Client: How does a small helical protein grip a mostly loop-built surface that mixes greasy rings, acidic side chains and exposed backbone? My target is peptide methionine sulfoxide reductase B9.

Target: MPTSATAVAPSTGSVQKKDQDWRAILSPEQFRVLREKGTENRGKGEYTKLFDDGIYSCAGCATPLYKSTTKFDSGCGWPSFFDAIPGAIKQTPEAGGRRMEITCAACDGHLGHVVKGEGFPTATDERHCVNSVSLKFSEISSQ

Starting minibinder: QPAFFISDEQRRRGPRWFRRMPAAEIDRLFDRLARRRHPGASPEERAALARRYYAKLFRYFPARQFRAFLRHLREELA

In silico complex, binder last:
Amino acid sequence: MPTSATAVAPSTGSVQKKDQDWRAILSPEQFRVLREKGTENRGKGEYTKLFDDGIYSCAGCATPLYKSTTKFDSGCGWPSFFDAIPGAIKQTPEAGGRRMEITCAACDGHLGHVVKGEGFPTATDERHCVNSVSLKFSEISSQ
Amino acid sequence: QPAFFISDEQRRRGPRWFRRMPAAEIDRLFDRLARRRHPGASPEERAALARRYYAKLFRYFPARQFRAFLRHLREELA
């Protein structure tokens, strides 16, 4: 099926900037999370309880990362998704292997973490817990 | 009347709007999911897995996400 043909996967590392250039375009909190791997406070993120139809893109580089159709309320206190747009994110194991850091594939901005195998009734069985501050939401036109 | 894997307790404690959902289709999708993840599971084991799937569905998926959830699951298990 043309899922890969429908959206061109972003090239890994296709957006690279020095930290000073990132500081010029990111808010201090966006920089702390995206570039310094910070975590926003539990429950405080702009998108934690948002379920409007739309696309969540990287706040740093605008790469589309998640569709609203994969969002759910995992209870973790951050926006949660069970699947990403193909090729949009990169997963890097943490020591111990069960939890993986997720980053934007294009700019390596820190997004949060994914946990696998918790028994969710989704094809992926994944819980992507993502900082709202790493994302920008774009509403799909009302139709 | 729908043939559920869902227990009577889960049904009573579940969201009221679920009563209007296509329960027979959801059972079938959860059975396919259980078969995919646990190919050797007996019918009884698949029913137990499906009941756990319903519990997570009710706990973690807001009502407004159910059509999107079902569409995604249909596509992935097709």

Consultant: It has to bury the rings while giving polar groups partners. The structures and outcomes here are model predictions, untested by experiment. Residues are the binder's unless we say target.

Client: R37 hydrogen-bonds to the backbone of target F120 and T122, Q65 to that of target S68 and K71, and A68 touches target T69. Does R37Y+Q65E+A68Y enhance binding?

Consultant: No, predicted binding falls sharply. No reliable pose emerges, so any explanation is tentative, but both backbone-binding side chains are replaced at once.

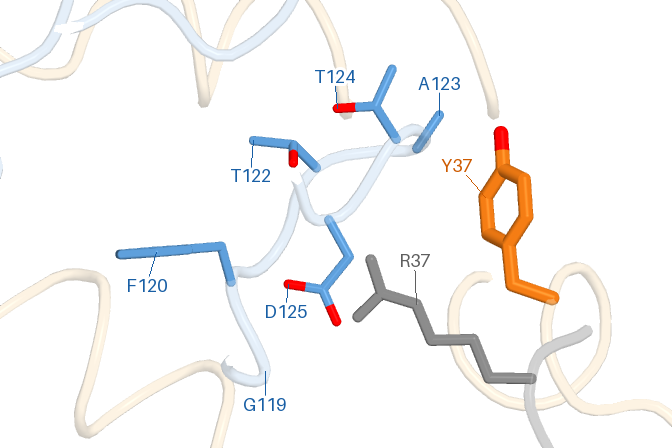
R37Y overlaid on the earlier pose near target F120, T122 and D125, with the old side chain gray, the new orange and the target blue. Each close-up shows one of several predicted models, with close polar atoms joined by dashes; a bond that most other predictions lack is treated as absent in the text.

Client: In the starting design, Q65 also touches target F51, F69 rests on target P121 and T122, and R74 has no lasting contact. Is Q65N+F69V+R74A bad news?

Consultant: No, it is predicted to be good news, and becomes the running best. N65 keeps both backbone bonds, V69 meets target F82, and F61 gains target F120 and P121, though R64 loses its salt bridge to target D52. Smaller side chains may let the helix settle better, but no mutation can be credited alone.

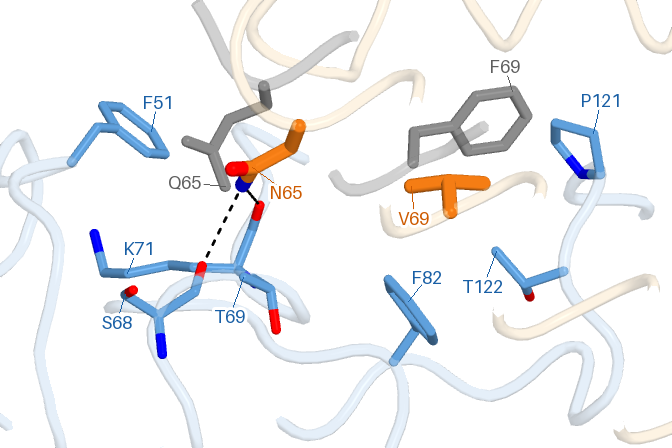
Q65N+F69V near target S68, K71 and F82.

Client: N65 holds those backbone bonds, and L73 touches target A123. True or false: compared with the running best, N65E+L73M changes binding very little.

Consultant: False; modelled binding deteriorates badly. M73 moves to target P121, while E65 loses both bonds and sits near target D53. Glutamate cannot donate hydrogen bonds as an amide does, and probably suffers charge repulsion.

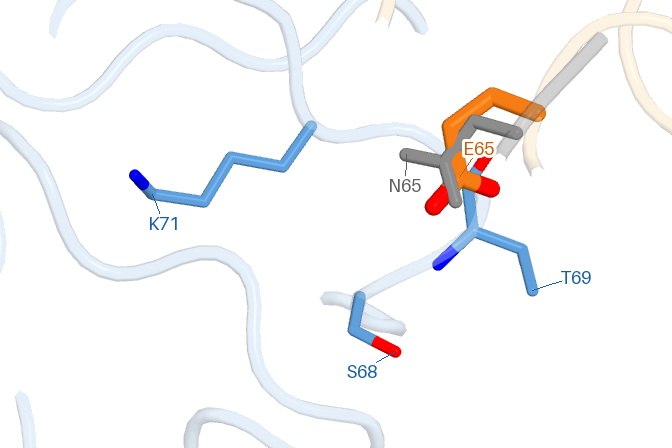
N65E near target S68, T69 and K71.

Client: L57 grazes target P121, while F61 nestles among target F72, F82, F120, P121 and T122. How does L57F+F61Y alter the interaction?

Consultant: The predicted interaction is greatly diminished. F57 packs against target P121, but Y61 loses that residue and target F120. The hydroxyl may suit this greasy pocket poorly, or the larger F57 may crowd it.

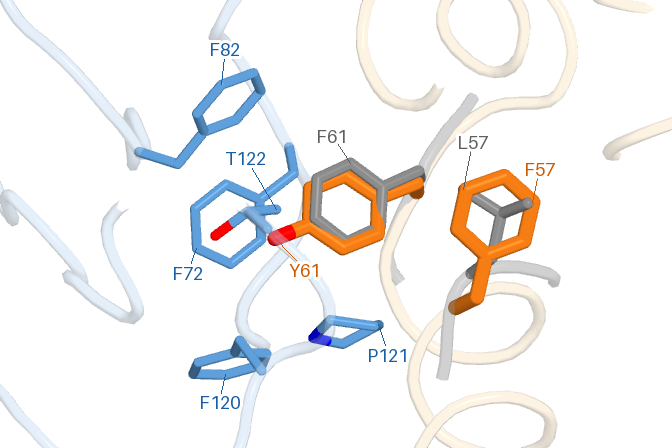
L57F+F61Y near target F72, F82, F120 and P121.

Client: A23 has no stable contact; H72 touches target F82 and A123 and hydrogen-bonds to target D83. Does A23R+H72Q enhance binding?

Consultant: Yes, in the model, and it becomes the running best. Q72 keeps target D83 and A123 but leaves target F82, and R23 finds no partner. The contacts don't explain the gain, though added positive charge might suit this acidic site.

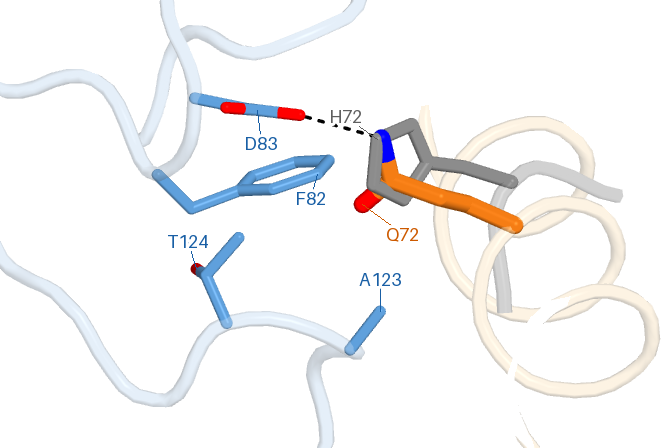
H72Q near target F82, D83 and A123.

Client: L29 makes no steady contact, F61 fills its pocket, and N65 binds the target backbone. Is L29V+F61M+N65Q bad news?

Consultant: Yes, very bad news computationally. V29 stays unengaged, M61 keeps only target F72, and Q65 loses the bond to target K71. A flexible methionine probably cannot replace the ring's broad face.

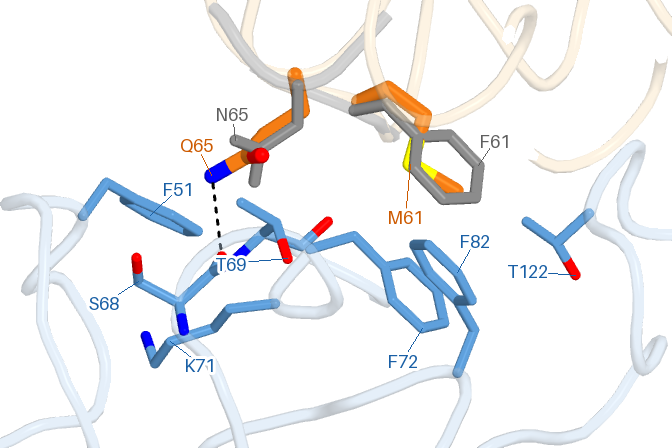
F61M+N65Q near target S68, K71, F72 and F82.

Client: Neither F18 nor E25 holds on to the target. True or false: F18A+E25D changes binding very little.

Consultant: False; predicted binding improves, making this the running best. Neither new residue engages the target, and F61 even loses target P121, so the contacts offer no explanation.

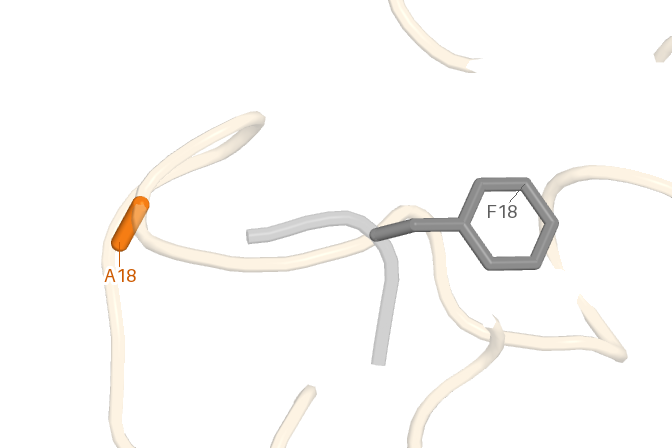
F18A, with the old binder overlaid on the new pose and no target residue close enough to draw.

Client: V69 touches target F82, while F66 and L70 lack steady contacts. What does F66M+V69F+L70F do to the interaction?

Consultant: It is expected to weaken greatly. F69 adds target P121 and T122, but Q72 loses target A123. M66 and F70 remain off the interface and may disturb the binder's own packing, so the restored ring isn't necessarily responsible.

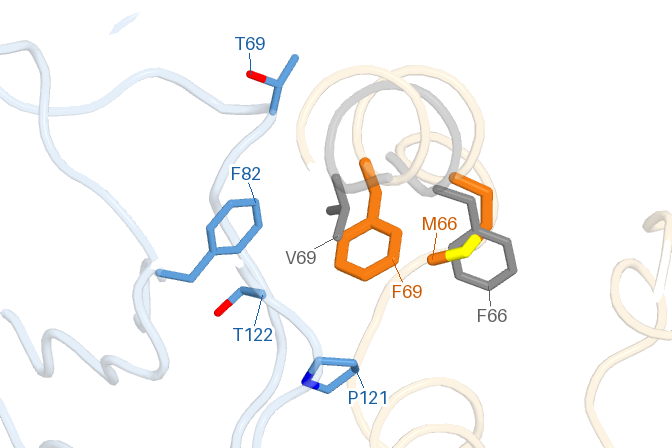
F66M+V69F near target F82, P121 and T122.

Client: L57 skims target P121, and V69 rests on target F82. Does L57K+V69T enhance binding?

Consultant: No, modelled binding drops steeply. K57 and T69 touch those same partners, but F61 loses target F120, N65 its bond to target S68, and R64 its current salt bridge to target D53. Polar groups beside the greasy patch are plausibly costly to bury.

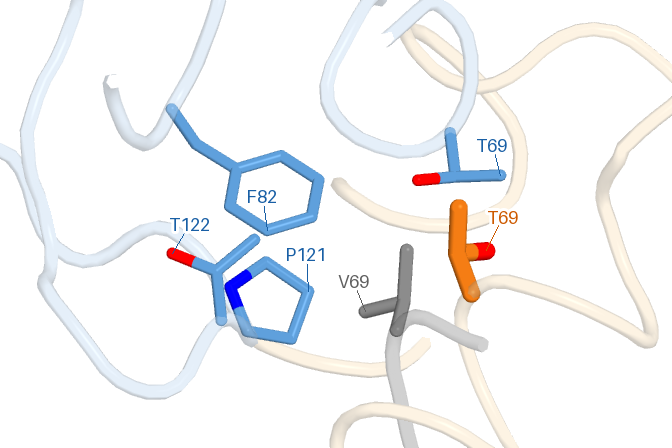
V69T near target F82, P121 and T122.

Client: L33 and Y53 both lean on target P121, and A68 on target T69. Is L33I+Y53F+A68E bad news?

Consultant: Yes, the prediction is far worse. F53 and E68 keep their partners, but I33 lets go of the proline. Isoleucine's different branching may loosen that packing, and another acid may be unwelcome.

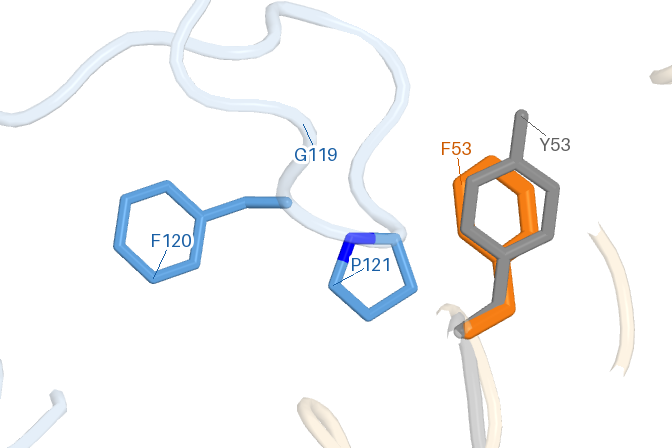
Y53F near target G119, F120 and P121.

Client: Y60 pairs backbones with target D73 and packs against target D73, S74 and F120; P62 touches target F51 and F72; L57 brushes target P121. True or false: L57I+Y60N+P62W changes binding very little.

Consultant: False; computed binding deteriorates severely. I57 packs on the proline and N60 adds a backbone bond to target D73, but N60 loses target S74 and W62 loses target F72. R64's salt bridge and N65's bond to target S68 also go, suggesting the loop sits less well.

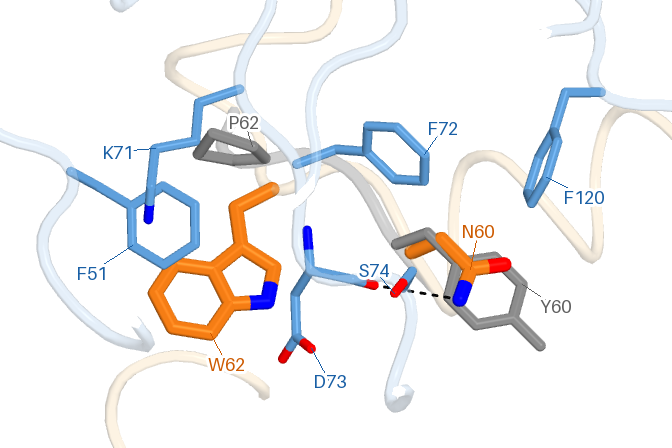
Y60N+P62W near target F51, F72, D73 and F120.

Client: F61 contacts target F72, F82, F120 and T122, and R64 pairs with target D53. How does F61L+R64N alter the interaction?

Consultant: It is greatly diminished in the prediction. L61 reaches only target F72, and N64 holds nothing. Leucine seems too small to span the pocket, and neutral asparagine cannot form a salt bridge.

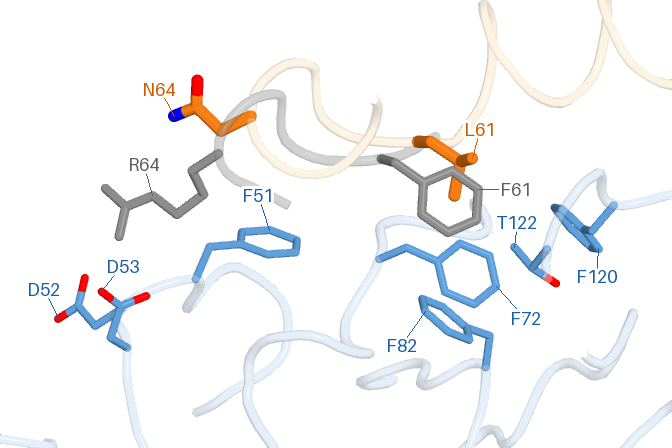
F61L+R64N near target D53, F72, F82 and F120.

Client: L57 lies at the edge of target P121, N65 bonds to target S68 and K71, and A68 touches target T69. Does L57G+N65M+A68L enhance binding?

Consultant: No, predicted binding is far weaker. The pose shifts: G57 and M65 only graze the target, L68 disengages, and Q72 loses target D83. Methionine lacks the amide that probably anchors this helix, and glycine may destabilize the preceding one.

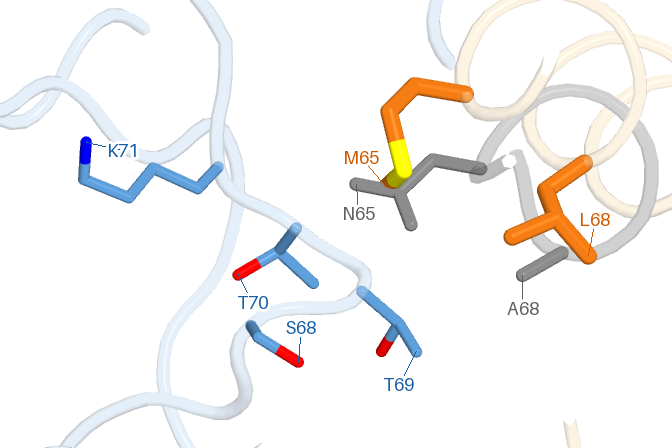
N65M+A68L near target S68, T69 and K71.

Client: Y53 covers target P121, and F61 occupies the aromatic pocket. Is Y53S+F61L bad news?

Consultant: Yes, very bad news in the model. It yields no trustworthy pose, so I can only infer that removing both rings sacrifices too much nonpolar surface.

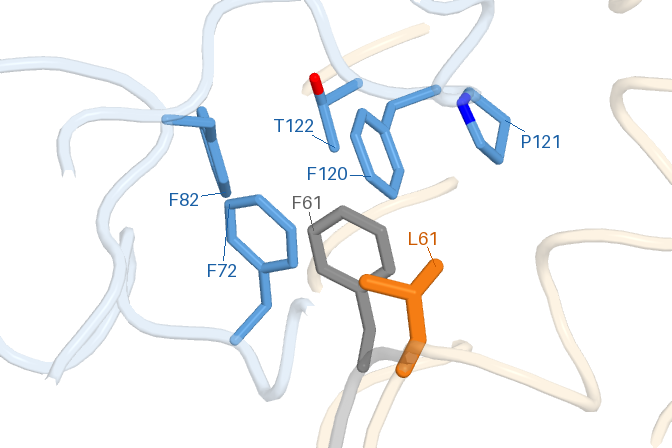
F61L near target F72, F82 and F120.

Client: Beside F61 in its pocket, P62 meets target F51 and F72, while L73 skims target P121, T122 and A123. True or false: F61Y+P62V+L73H changes binding very little.

Consultant: False; expected binding deteriorates sharply. The binder's placement is too uncertain to read contacts. Added polarity near the greasy patch or a less rigid loop could be responsible.

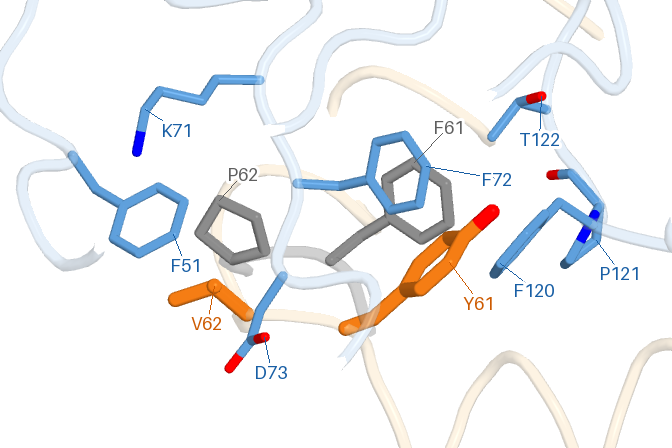
F61Y+P62V near target F51, F72 and F120.

Client: Y60 lies against target D73, S74 and F120, and P62 against target F51 and F72. What does Y60H+P62T do to the interaction?

Consultant: The modelled interaction is diminished. H60 keeps its partners and adds a bond to the backbone of target D73, but T62 disengages and F61 loses target F120. Losing proline's shape is the likelier cause, though it isn't isolated.

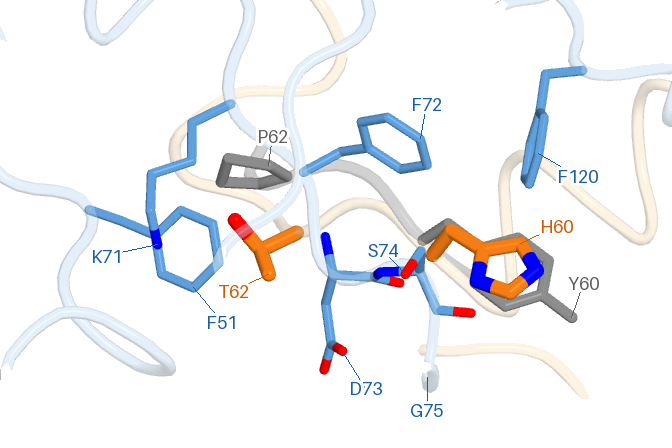
Y60H+P62T near target F51, F72, D73 and S74.

Client: N65 bonds to the backbone of target S68 and K71, and V69 touches target F82. Does N65Y+V69H enhance binding?

Consultant: No, predicted binding falls a long way. Y65 bonds instead to target D53 and the backbone of target F51, and H69 adds a bond to the backbone of target T69. These apparently don't repay the lost amide bonds, or the packing that A68 and Q72 give up.

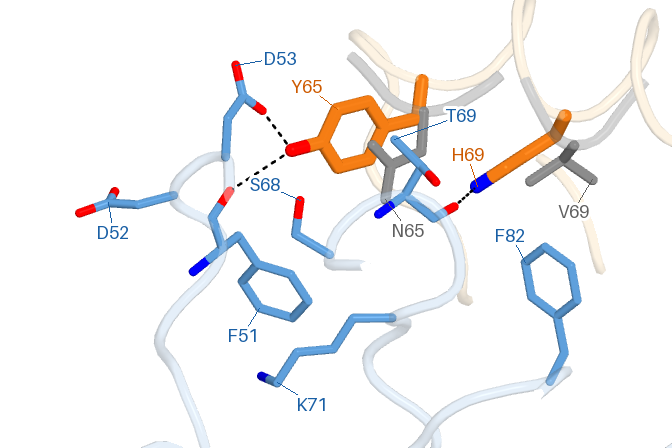
N65Y+V69H near target F51, D53, T69 and F82.

Client: Which design is best overall, and what does this target want?

Consultant: The best carries F18A+A23R+E25D+Q65N+F69V+H72Q+R74A. It has a confidently modelled interface and is predicted to bind far better than the start.

Final sequence: QPAFFISDEQRRRGPRWARRMPRADIDRLFDRLARRRHPGASPEERAALARRYYAKLFRYFPARNFRAVLRQLAEELA

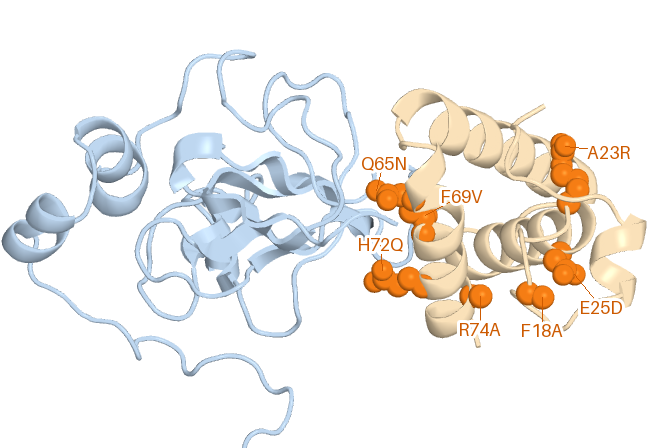
The final complex, with the target pale blue, the binder pale orange and mutated side chains as orange spheres.

Consultant: Mutations always came in groups, so individual preferences are inferences. The predictions favor a nonpolar center: F61 among target F72, F82 and F120, flanked by aromatic Y60 and rigid P62, with V69 on target F82 and F30, L33 and Y53 around target P121.

Around that center they favor hydrogen-bond donors and positive charge. N65 binds the backbone of target S68 and K71, R37 and K56 bind the backbone of the target's E118–T122 loop, and Q72 binds target D83. R37 and R64 also pair with target D125 and D53.

They disfavor variants that replace F61 or P62, enlarge A68, make position 69 polar, or put an acid or a bulky side chain at 65. Extra contacts seem to be worth little when they displace these anchors.